# Varying an antibody Fv against a NepR domain protein

Our target was the anti-sigma factor NepR domain-containing protein from Bradyrhizobium.

Target sequence: MNQDDDHELEEMFVGEMTEGYLDGRKEDSPEPSANRSQSYCHGFANGRDDLAKSPRLPAFMLRILAELAIKEDVRKLRAGRLH

Starting Fv: VH: QVQLVQSGAEVKKPGASVKVSCKASGYTSNYDLINWVRQATGQGLEWMGWMFPSLGRTGYAQKFQGRVTMTRNTSISTAYMELSSLRSEDTAVYYCARFDLEKIMPGVDYSDVWGQGTTVTVSS VL: QSVLTQPPSVSAAPGQKVTISCSGSSSNIGSYGVYWYQQLPGTAPKLLIYSNNKRPSGIPDRFSGSKSGTSATLGITGLQTGDEADYYCGTFEDGDTPIVVFGGGTKLTVL

The two are predicted to dock like this:
Amino acid sequence: MNQDDDHELEEMFVGEMTEGYLDGRKEDSPEPSANRSQSYCHGFANGRDDLAKSPRLPAFMLRILAELAIKEDVRKLRAGRLH
Amino acid sequence: QVQLVQSGAEVKKPGASVKVSCKASGYTSNYDLINWVRQATGQGLEWMGWMFPSLGRTGYAQKFQGRVTMTRNTSISTAYMELSSLRSEDTAVYYCARFDLEKIMPGVDYSDVWGQGTTVTVSS
Amino acid sequence: QSVLTQPPSVSAAPGQKVTISCSGSSSNIGSYGVYWYQQLPGTAPKLLIYSNNKRPSGIPDRFSGSKSGTSATLGITGLQTGDEADYYCGTFEDGDTPIVVFGGGTKLTVL
């Protein structure tokens, strides 16, 4: 299918990851609901790690998880669109 | 509930290779991290390497670099560990362990699953 | 010699408490979360504690973990004979590609 469509969707989920990160840096933010994307949840966890100054995994592995989260969110969104 | 089922016991001669399989049954995720750990009789755990099956990326312990290869076939949910140039010191039980990193959030439950182990005996 | 140092054995009576130490360095315990594993005789290891002090679902709260600087501790209260096992600490080690390191293991005897 169209590679340009994947790029646009990936950018949307990078935005959701950024939103999650900013929320996770706030002590008062609630835990992500089940409706939040995996990209948002990954970002939120990174924000919590930074708030606590305690990374849960080495940076190399966190980058792999970010890549995987975005790919999965794109896959799910495309699967919903083909209905 | 995820289970890991490993291939059966192996008897090898020095200089041969062995390939151990680790099949996941039940749900798996793109965030799975597979570790391979071995244990000689009466000894401690020895980490061999990790692999992300979704991307095929690996990291190996320096001791095994050049002798170990970790691969996967995602269509059948199976990870593999191949160890070459076997020596008697490689006689051990070999475990695969799956860590589900999807749930790696503060306050979210996180656990692993271990295979039953594969005994590899290297003798002449 | 193991990168992470554990006592080779500990013992206590049923109902009592033990602690198991795990000493490392700034490049491992000082940087990353500590994991604890129980290995009952003849079985695969089982995760007890992750990220220093968190318990997976199904692990009773009589198992606890803590970390201070470059050392970690597993605590077990209300000892039962079924707790006789080998216990391992594990964590990541700094490097170009991070690796996993284990302690040498501690044999717990319940007398």
């Amino acid at each position: 299918m169209n590679q340009d469509d994947d790029h646009e969707l990936e950018e949307m989920f990078v935005g959701e990851m950024t939103e999650g990160y900013l929320d996770g840096r706030k002590e008062d933010s609630p835990e992500p609901s089940a409706n939040r994307s995996q990209s948002y949840c990954h970002g939120f966890a990174n924000g919590r790690d930074d708030l606590a100054k305690s990374p849960r995994l080495p940076a190399f592995m966190l980058r792999i998880l970010a890549e995987l989260a975005i790919k999965e969110d794109v896959r799910k969104l495309r699967a919903g669109r083909l209905h | 509930q995820v289970q890991l089922v490993q291939s059966g016991a192996e008897v090898k001669k020095p200089g041969a290779s062995v390939k151990v399989s680790c099949k996941a049954s039940g749900y798996t995720s793109n965030y799975d991290l597979i570790n391979w750990v071995r244990q000689a009789t009466g000894q401690g755990l020895e980490w061999m390497g990790w692999m992300f099956p979704s991307l095929g990326r690996t990291g190996y312990a320096q001791k095994f670099q050049g002798r170990v290869t970790m691969t996967r076939n995602t269509s059948i949910s199976t990870a593999y560990m191949e160890l070459s140039s076997l020596r008697s010191e490689d006689t051990a039980v070999y475990y695969c362990a799956r860590f589900d990193l999807e749930k790696i959030m503060p306050g979210v439950d996180y656990s692993d699953v271990w295979g039953q182990g594969t005994t590899v005996t290297v003798s002449s | 010699q193991s990168v992470l140092t554990q006592p080779p054995s500990v013992s206590a009576a049923p109902g009592q408490k033990v602690t198991i130490s795990c000493s490392g360095s700034s490049s491992n315990i000082g940087s990353y979360g500590v994991y604890w594993y129980q290995q009952l005789p003849g079985t695969a290891p089982k995760l007890l504690i992750y990220s220093n002090n968190k318990r997976p679902s199904g692990i009773p709260d009589r198992f606890s973990g803590s970390k201070s600087g470059t050392s970690a501790t597993l605590g077990i209260t209300g000892l039962q004979t079924g707790d006789e096992a080998d216990y391992y600490c594990g964590t990541f080690e700094d490097g170009d590609t991070p690796i996993v390191v284990f302690g040498g293991g501690t044999k717990l005897t319940v007398l």

Every structure, gain, loss and neutral effect here was computed rather than measured.

## Design 1: H:Y31E and L:Y35E

Per the model, H:Y31E with L:Y35E probably impaired recognition of the target. (H: and L: mark the antibody's heavy and light chains, each numbered sequentially, and target residues have no prefix.)

In CDR-H1, H:Y31 had hydrogen-bonded to Q38 and rested against helical L65, L68 and A69. L:Y35, in CDR-L1, had only grazed R56. With both glutamates, the antibody could not be placed reliably. Charge probably suited that nonpolar patch poorly, though we could not separate the mutations. We kept the start.

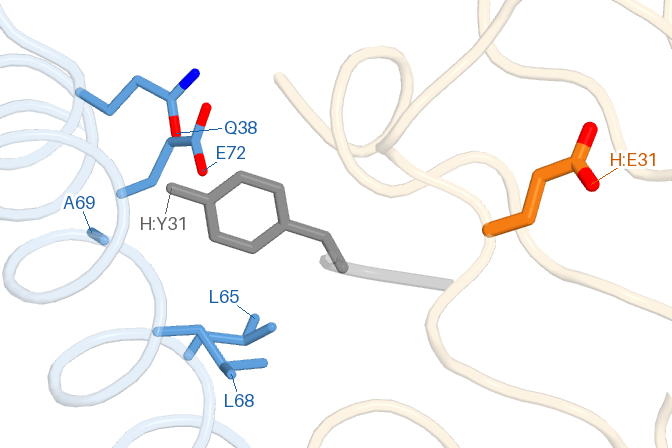
H:Y31E, overlaid on the earlier pose, with the old side chain gray, the new one orange, and target residues Q38, L65, L68 and A69 blue. The close-ups each come from a single predicted structure, whose polar contacts are dashed; the text follows the consensus of the predictions, so the two can differ.

## Design 2: H:L55F

Predicted binding to the target under H:L55F was impaired. This CDR-H2 leucine had lain against L68, and the variant gave no trustworthy complex to inspect. Phenylalanine is also hydrophobic, so we might suspect its size and rigid ring. The leucine stayed.

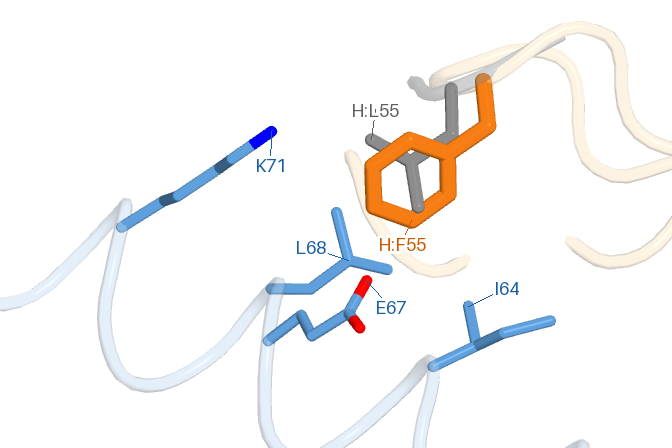
H:L55F beside target residues I64, E67, L68 and K71.

## Design 3: H:Y31L and H:L33M

Taken as a pair, H:Y31L and H:L33M appeared binding-neutral in the model. Within CDR-H1, H:L31 kept L68 and A69 but gave up L65 and the Q38 hydrogen bond, while H:M33 settled against M61, which its predecessor had scarcely reached. Perhaps leucine supplied enough nonpolar surface, or perhaps the methionine offset a loss. Neither was carried forward.

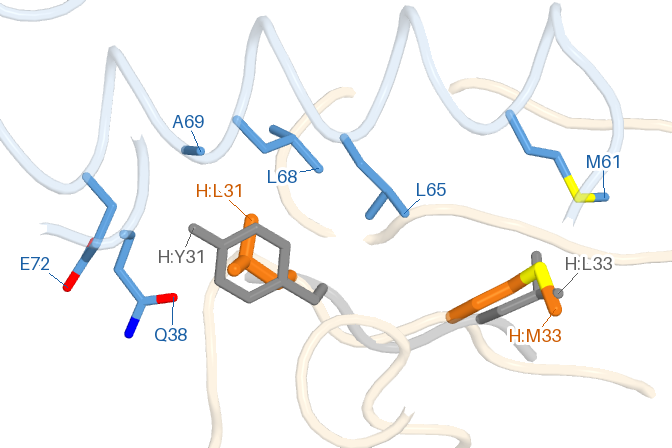
H:Y31L and H:L33M with target residues Q38, M61, L65, L68 and A69.

## Design 4: L:Y32N

After L:Y32N, the predicted affinity was about the same. The CDR-L1 tyrosine had covered L57 and P58 in a target loop. Asparagine reached only P58, and H:M105 also lost touch with C41. The ring therefore seemed dispensable here, and the start remained the running best.

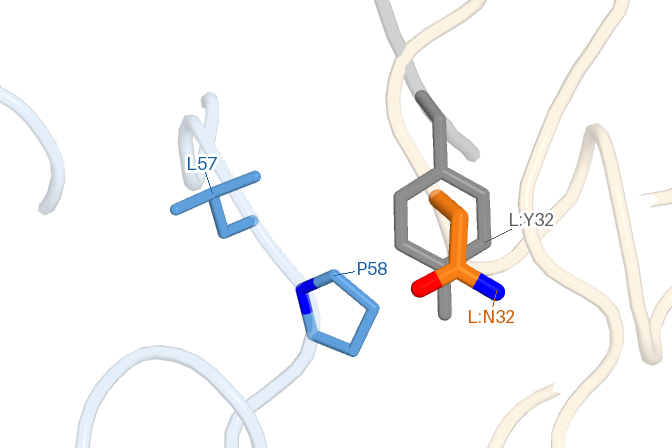
L:Y32N next to target residues L57 and P58.

## Design 5: H:N30I

Per the model, H:N30I probably enhanced recognition of the target. Notice the trade in CDR-H1: asparagine had hydrogen-bonded to E72, whereas isoleucine nestled against both E72 and L68, a helical turn apart. A surface hydrogen bond competes with water, so covering nonpolar atoms was plausibly worth more. This design became the running best.

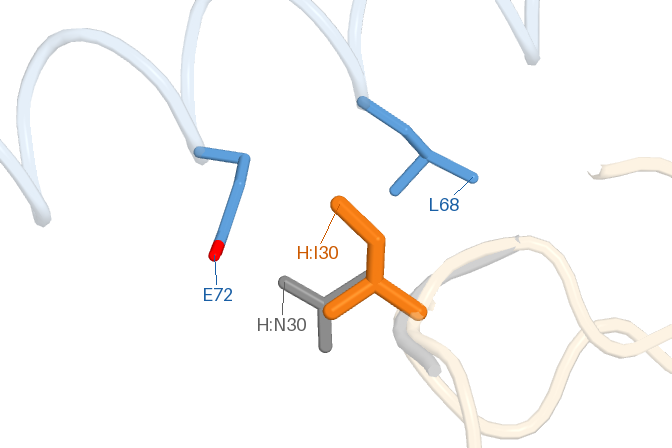
H:N30I with target residues L68 and E72.

## Design 6: H:Y31T and H:F52L

Modelled binding under H:Y31T and H:F52L was impaired. Threonine retained only L65, giving up Q38, L68 and A69. In CDR-H2, H:F52 had leaned on I64, while leucine merely brushed I64 and L68. Shrinking both side chains probably left too much of this helix uncovered, and we kept neither mutation.

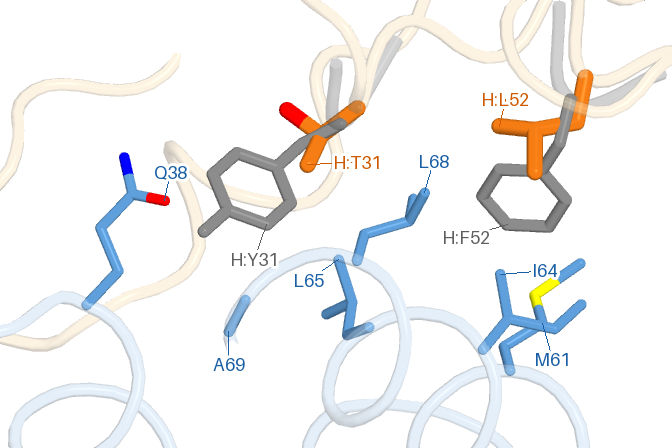
H:Y31T and H:F52L among target residues Q38, I64, L65, L68 and A69.

## Design 7: H:F52L and H:I104L

Taken together, H:F52L and H:I104L appeared neutral for predicted binding. This time, position H:52 exchanged I64 for L68. In CDR-H3, H:L104 held L57 but released R56, and nearby H:L101 lost L57. These swaps preserved hydrophobic character, which may explain the tolerance. The running best still carried only H:N30I.

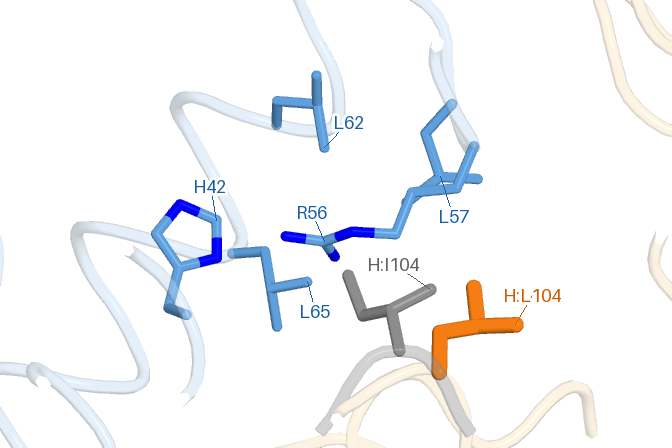
H:I104L near target residues R56 and L57.

## Design 8: L:Y32F and L:P98F

After L:Y32F and L:P98F, the computed affinity was higher. L:F32 added R56 to its contacts with L57 and P58. In CDR-L3, proline had met P58 and F60, and phenylalanine extended that reach to M61. Around them, H:L101 moved from L57 to M61, L:D94 gained P58 and L:T97 gained F60, while H:W50 lost M61 and H:I104 lost R56.

A larger ring plausibly filled the hydrophobic space where the target's loop joins its helix, but the credit belonged to the pair. Both entered the running best.

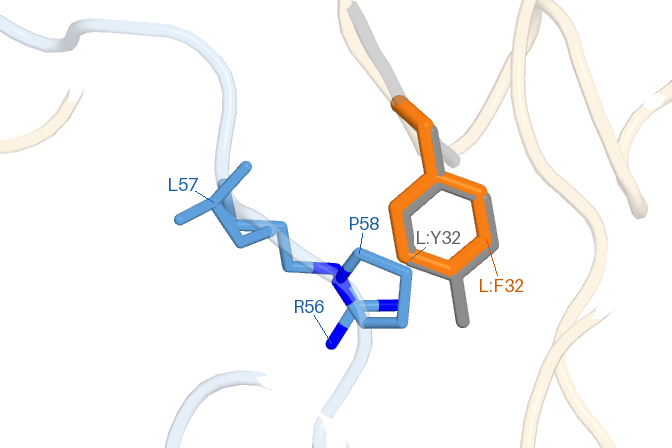
L:Y32F with target residues R56, L57 and P58, the earlier binder overlaid on the new pose.

## Design 9: H:F52A and L:G33N

Per the model, H:F52A with L:G33N probably impaired recognition severely. Alanine lost I64 and found no stable partner. In CDR-L1, asparagine pressed against R56, where glycine had only skimmed P55 and R56, and L:F98 came away from F60. We could imagine a cavity at H:52, crowding at L:33, or both. The pair was dropped.

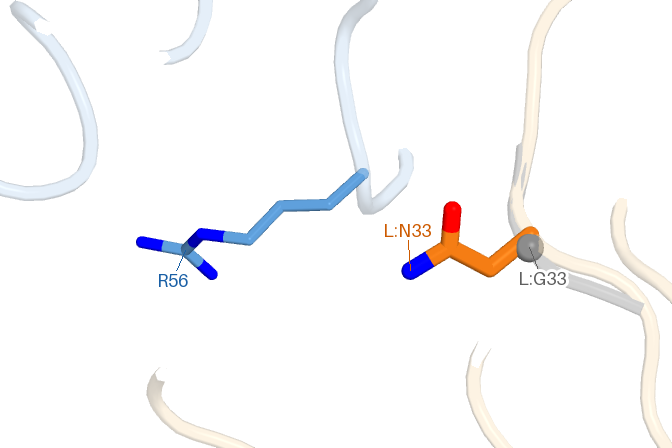
L:G33N beside target residue R56, the earlier binder overlaid on the new pose.

## Design 10: H:S54T and H:L101D

Predicted binding under H:S54T and H:L101D was greatly impaired. H:S54, in CDR-H2, had hardly met L68, but H:L101, in CDR-H3, had sat against M61 and L65. No dependable arrangement emerged for the variant. Burying a carboxylate among hydrophobic residues is costly, making aspartate the likelier cause, although it was not tested alone. The running best stood.

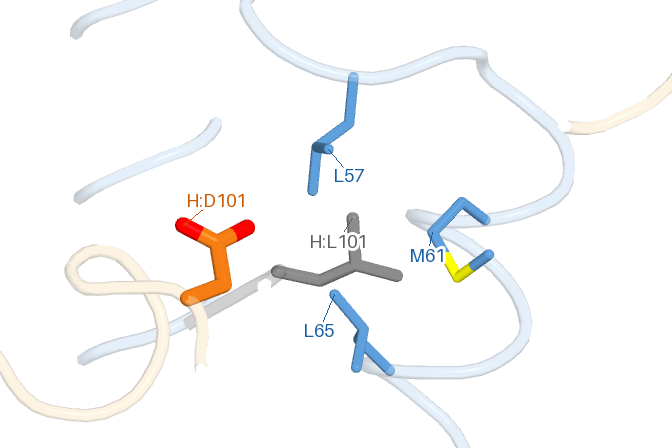
H:L101D with target residues L57, M61 and L65.

## Design 11: H:P106Y and L:F32Y

As a pair, H:P106Y and L:F32Y appeared binding-neutral in the prediction. The CDR-H3 proline had just grazed A45, whereas tyrosine lay along the target's helical Q38, C41 and H42 and hydrogen-bonded to that histidine. H:L101 regained L57, H:I104 regained R56, and the H:M105 backbone hydrogen-bonded to R56. On the light chain, position L:32 lost R56 and L:D94 lost P58.

The contacts alone did not explain why such gains brought no benefit. We did not adopt this design.

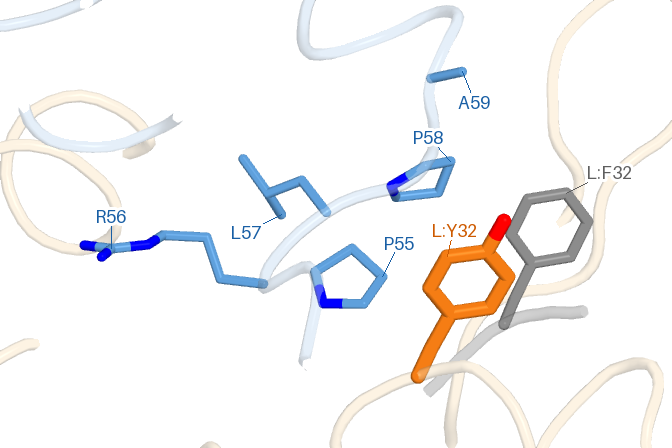
L:F32Y alongside target residues P55, R56, L57 and P58.

## Design 12: H:F52L and H:P106Y

After H:F52L and H:P106Y, the expected affinity was higher. H:Y106 spread across Q38, C41, H42 and A45, again with a hydrogen bond to the histidine, while H:L52 kept only a faint touch on I64. H:L33 and H:W50 picked up M61 as L:F92 released it, H:L101 recovered L57, and H:Y31 lost A69 and its Q38 hydrogen bond.

Tyrosine's ring and hydroxyl plausibly suited this partly polar helix. Remember, though, that it had brought no net gain alongside L:F32Y, so the accompanying mutation seemed to matter. Both mutations joined the running best.

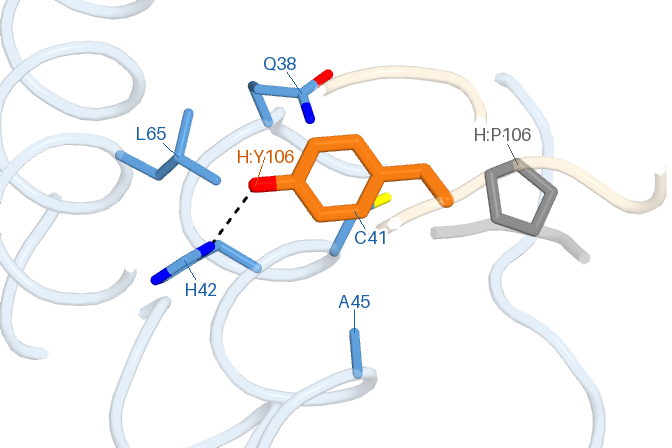
H:P106Y with target residues Q38, C41, H42 and A45, the earlier binder overlaid on the new pose.

## Design 13: L:F32L and L:T97M

Per the model, L:F32L with L:T97M probably left recognition intact. Leucine met P55, L57 and P58, just as phenylalanine did in the running best, so a smaller hydrophobe apparently sufficed. In CDR-L3, methionine stayed at the fringe of F60, like the threonine before it. H:W50 lost M61, and we left the running best unchanged.

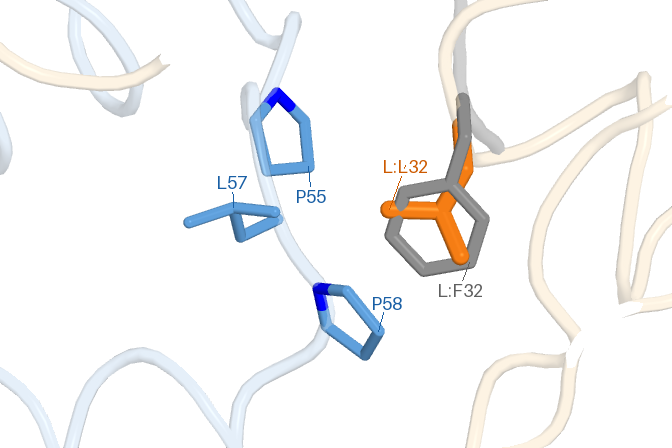
L:F32L against target residues P55, L57 and P58.

## Design 14: H:Y31Q and H:L55Y

Computed binding under H:Y31Q and H:L55Y was impaired. Glutamine kept L65 but lost L68. H:Y55 retained L68 and added K71, and H:R57 gained I64, so new contacts were no guarantee of improvement. A polar residue at H:31 and a ring at H:55 each echoed earlier setbacks, and either could have been responsible. Neither was retained.

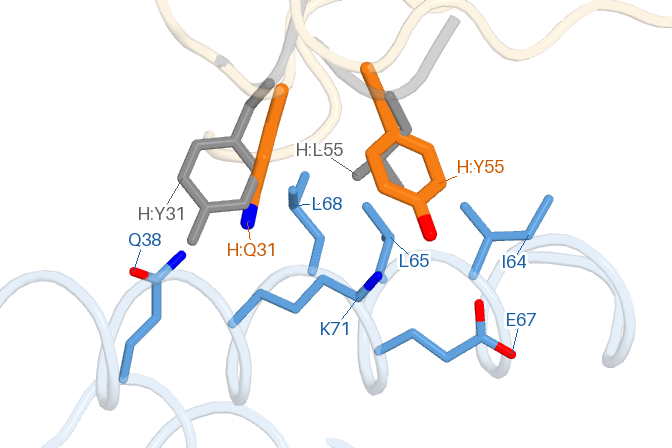
H:Y31Q and H:L55Y with target residues I64, L65, L68 and K71.

## Design 15: H:T58A and L:F32Y

Taken together, H:T58A and L:F32Y appeared neutral for modelled binding. Position H:58, in CDR-H2, made no lasting target contact with either side chain. L:Y32 kept P55 and P58 but lost L57, and H:M105 no longer rested against R56. Both mutated sites seemed tolerant, and the running best stayed as it was.

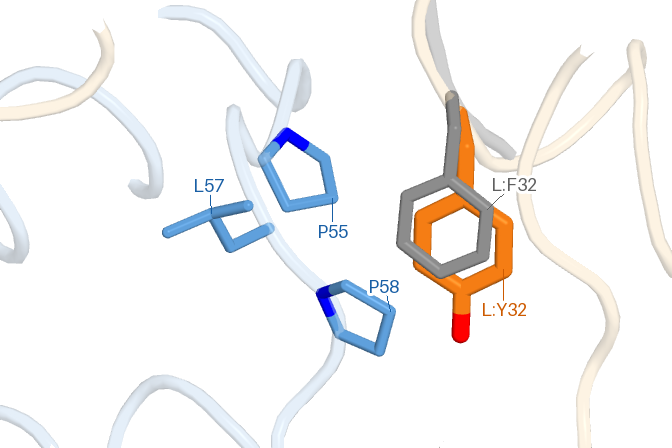
L:F32Y near target residues P55, L57 and P58.

## What the predictions favored

Design 12 was the overall best, carrying H:N30I, H:F52L, H:P106Y, L:Y32F and L:P98F. Its predicted binding was far better than the start's, and its interface was modelled with confidence.

Final Fv: VH: QVQLVQSGAEVKKPGASVKVSCKASGYTSIYDLINWVRQATGQGLEWMGWMLPSLGRTGYAQKFQGRVTMTRNTSISTAYMELSSLRSEDTAVYYCARFDLEKIMYGVDYSDVWGQGTTVTVSS VL: QSVLTQPPSVSAAPGQKVTISCSGSSSNIGSFGVYWYQQLPGTAPKLLIYSNNKRPSGIPDRFSGSKSGTSATLGITGLQTGDEADYYCGTFEDGDTFIVVFGGGTKLTVL

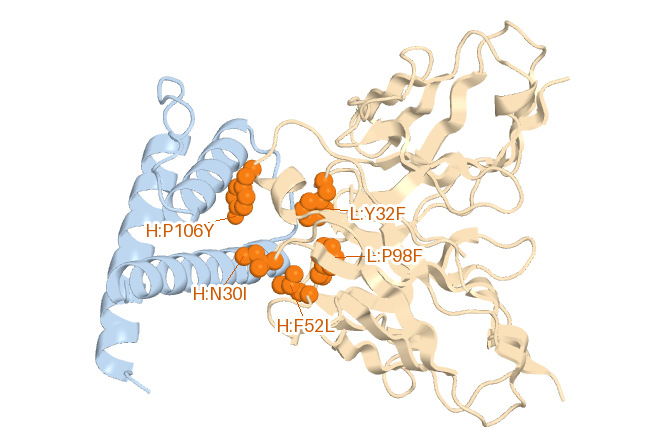
The final complex, with the target pale blue, the binder pale orange, and side chains that differ from the start as orange spheres.

So what did this target want? The predictions favored broad hydrophobic coverage of its helix from F60 to E72. That came from isoleucine at H:30, the only gain traced to a single mutation, a large hydrophobic residue such as tyrosine at H:31, and leucines at H:55 and H:101. H:L33, H:W50 and the ring of L:F98 gathered around F60 and M61. H:R57 added a salt bridge to E67, though neither it nor H:W50 was varied.

Along the loop from P55 to P58, the favored design placed nonpolar H:I104, H:M105, L:F92 and L:F32, the last at a forgiving position. Against the helix bearing the target's H42, it offered tyrosine at H:106, favored in combination with leucine at H:52.

The predictions argued against an aromatic ring at H:55. With less certainty, because these mutations came in pairs, they also disfavored charged or smaller polar residues at H:31, aspartate at H:101, alanine at H:52, asparagine at L:33 and glutamate at L:35.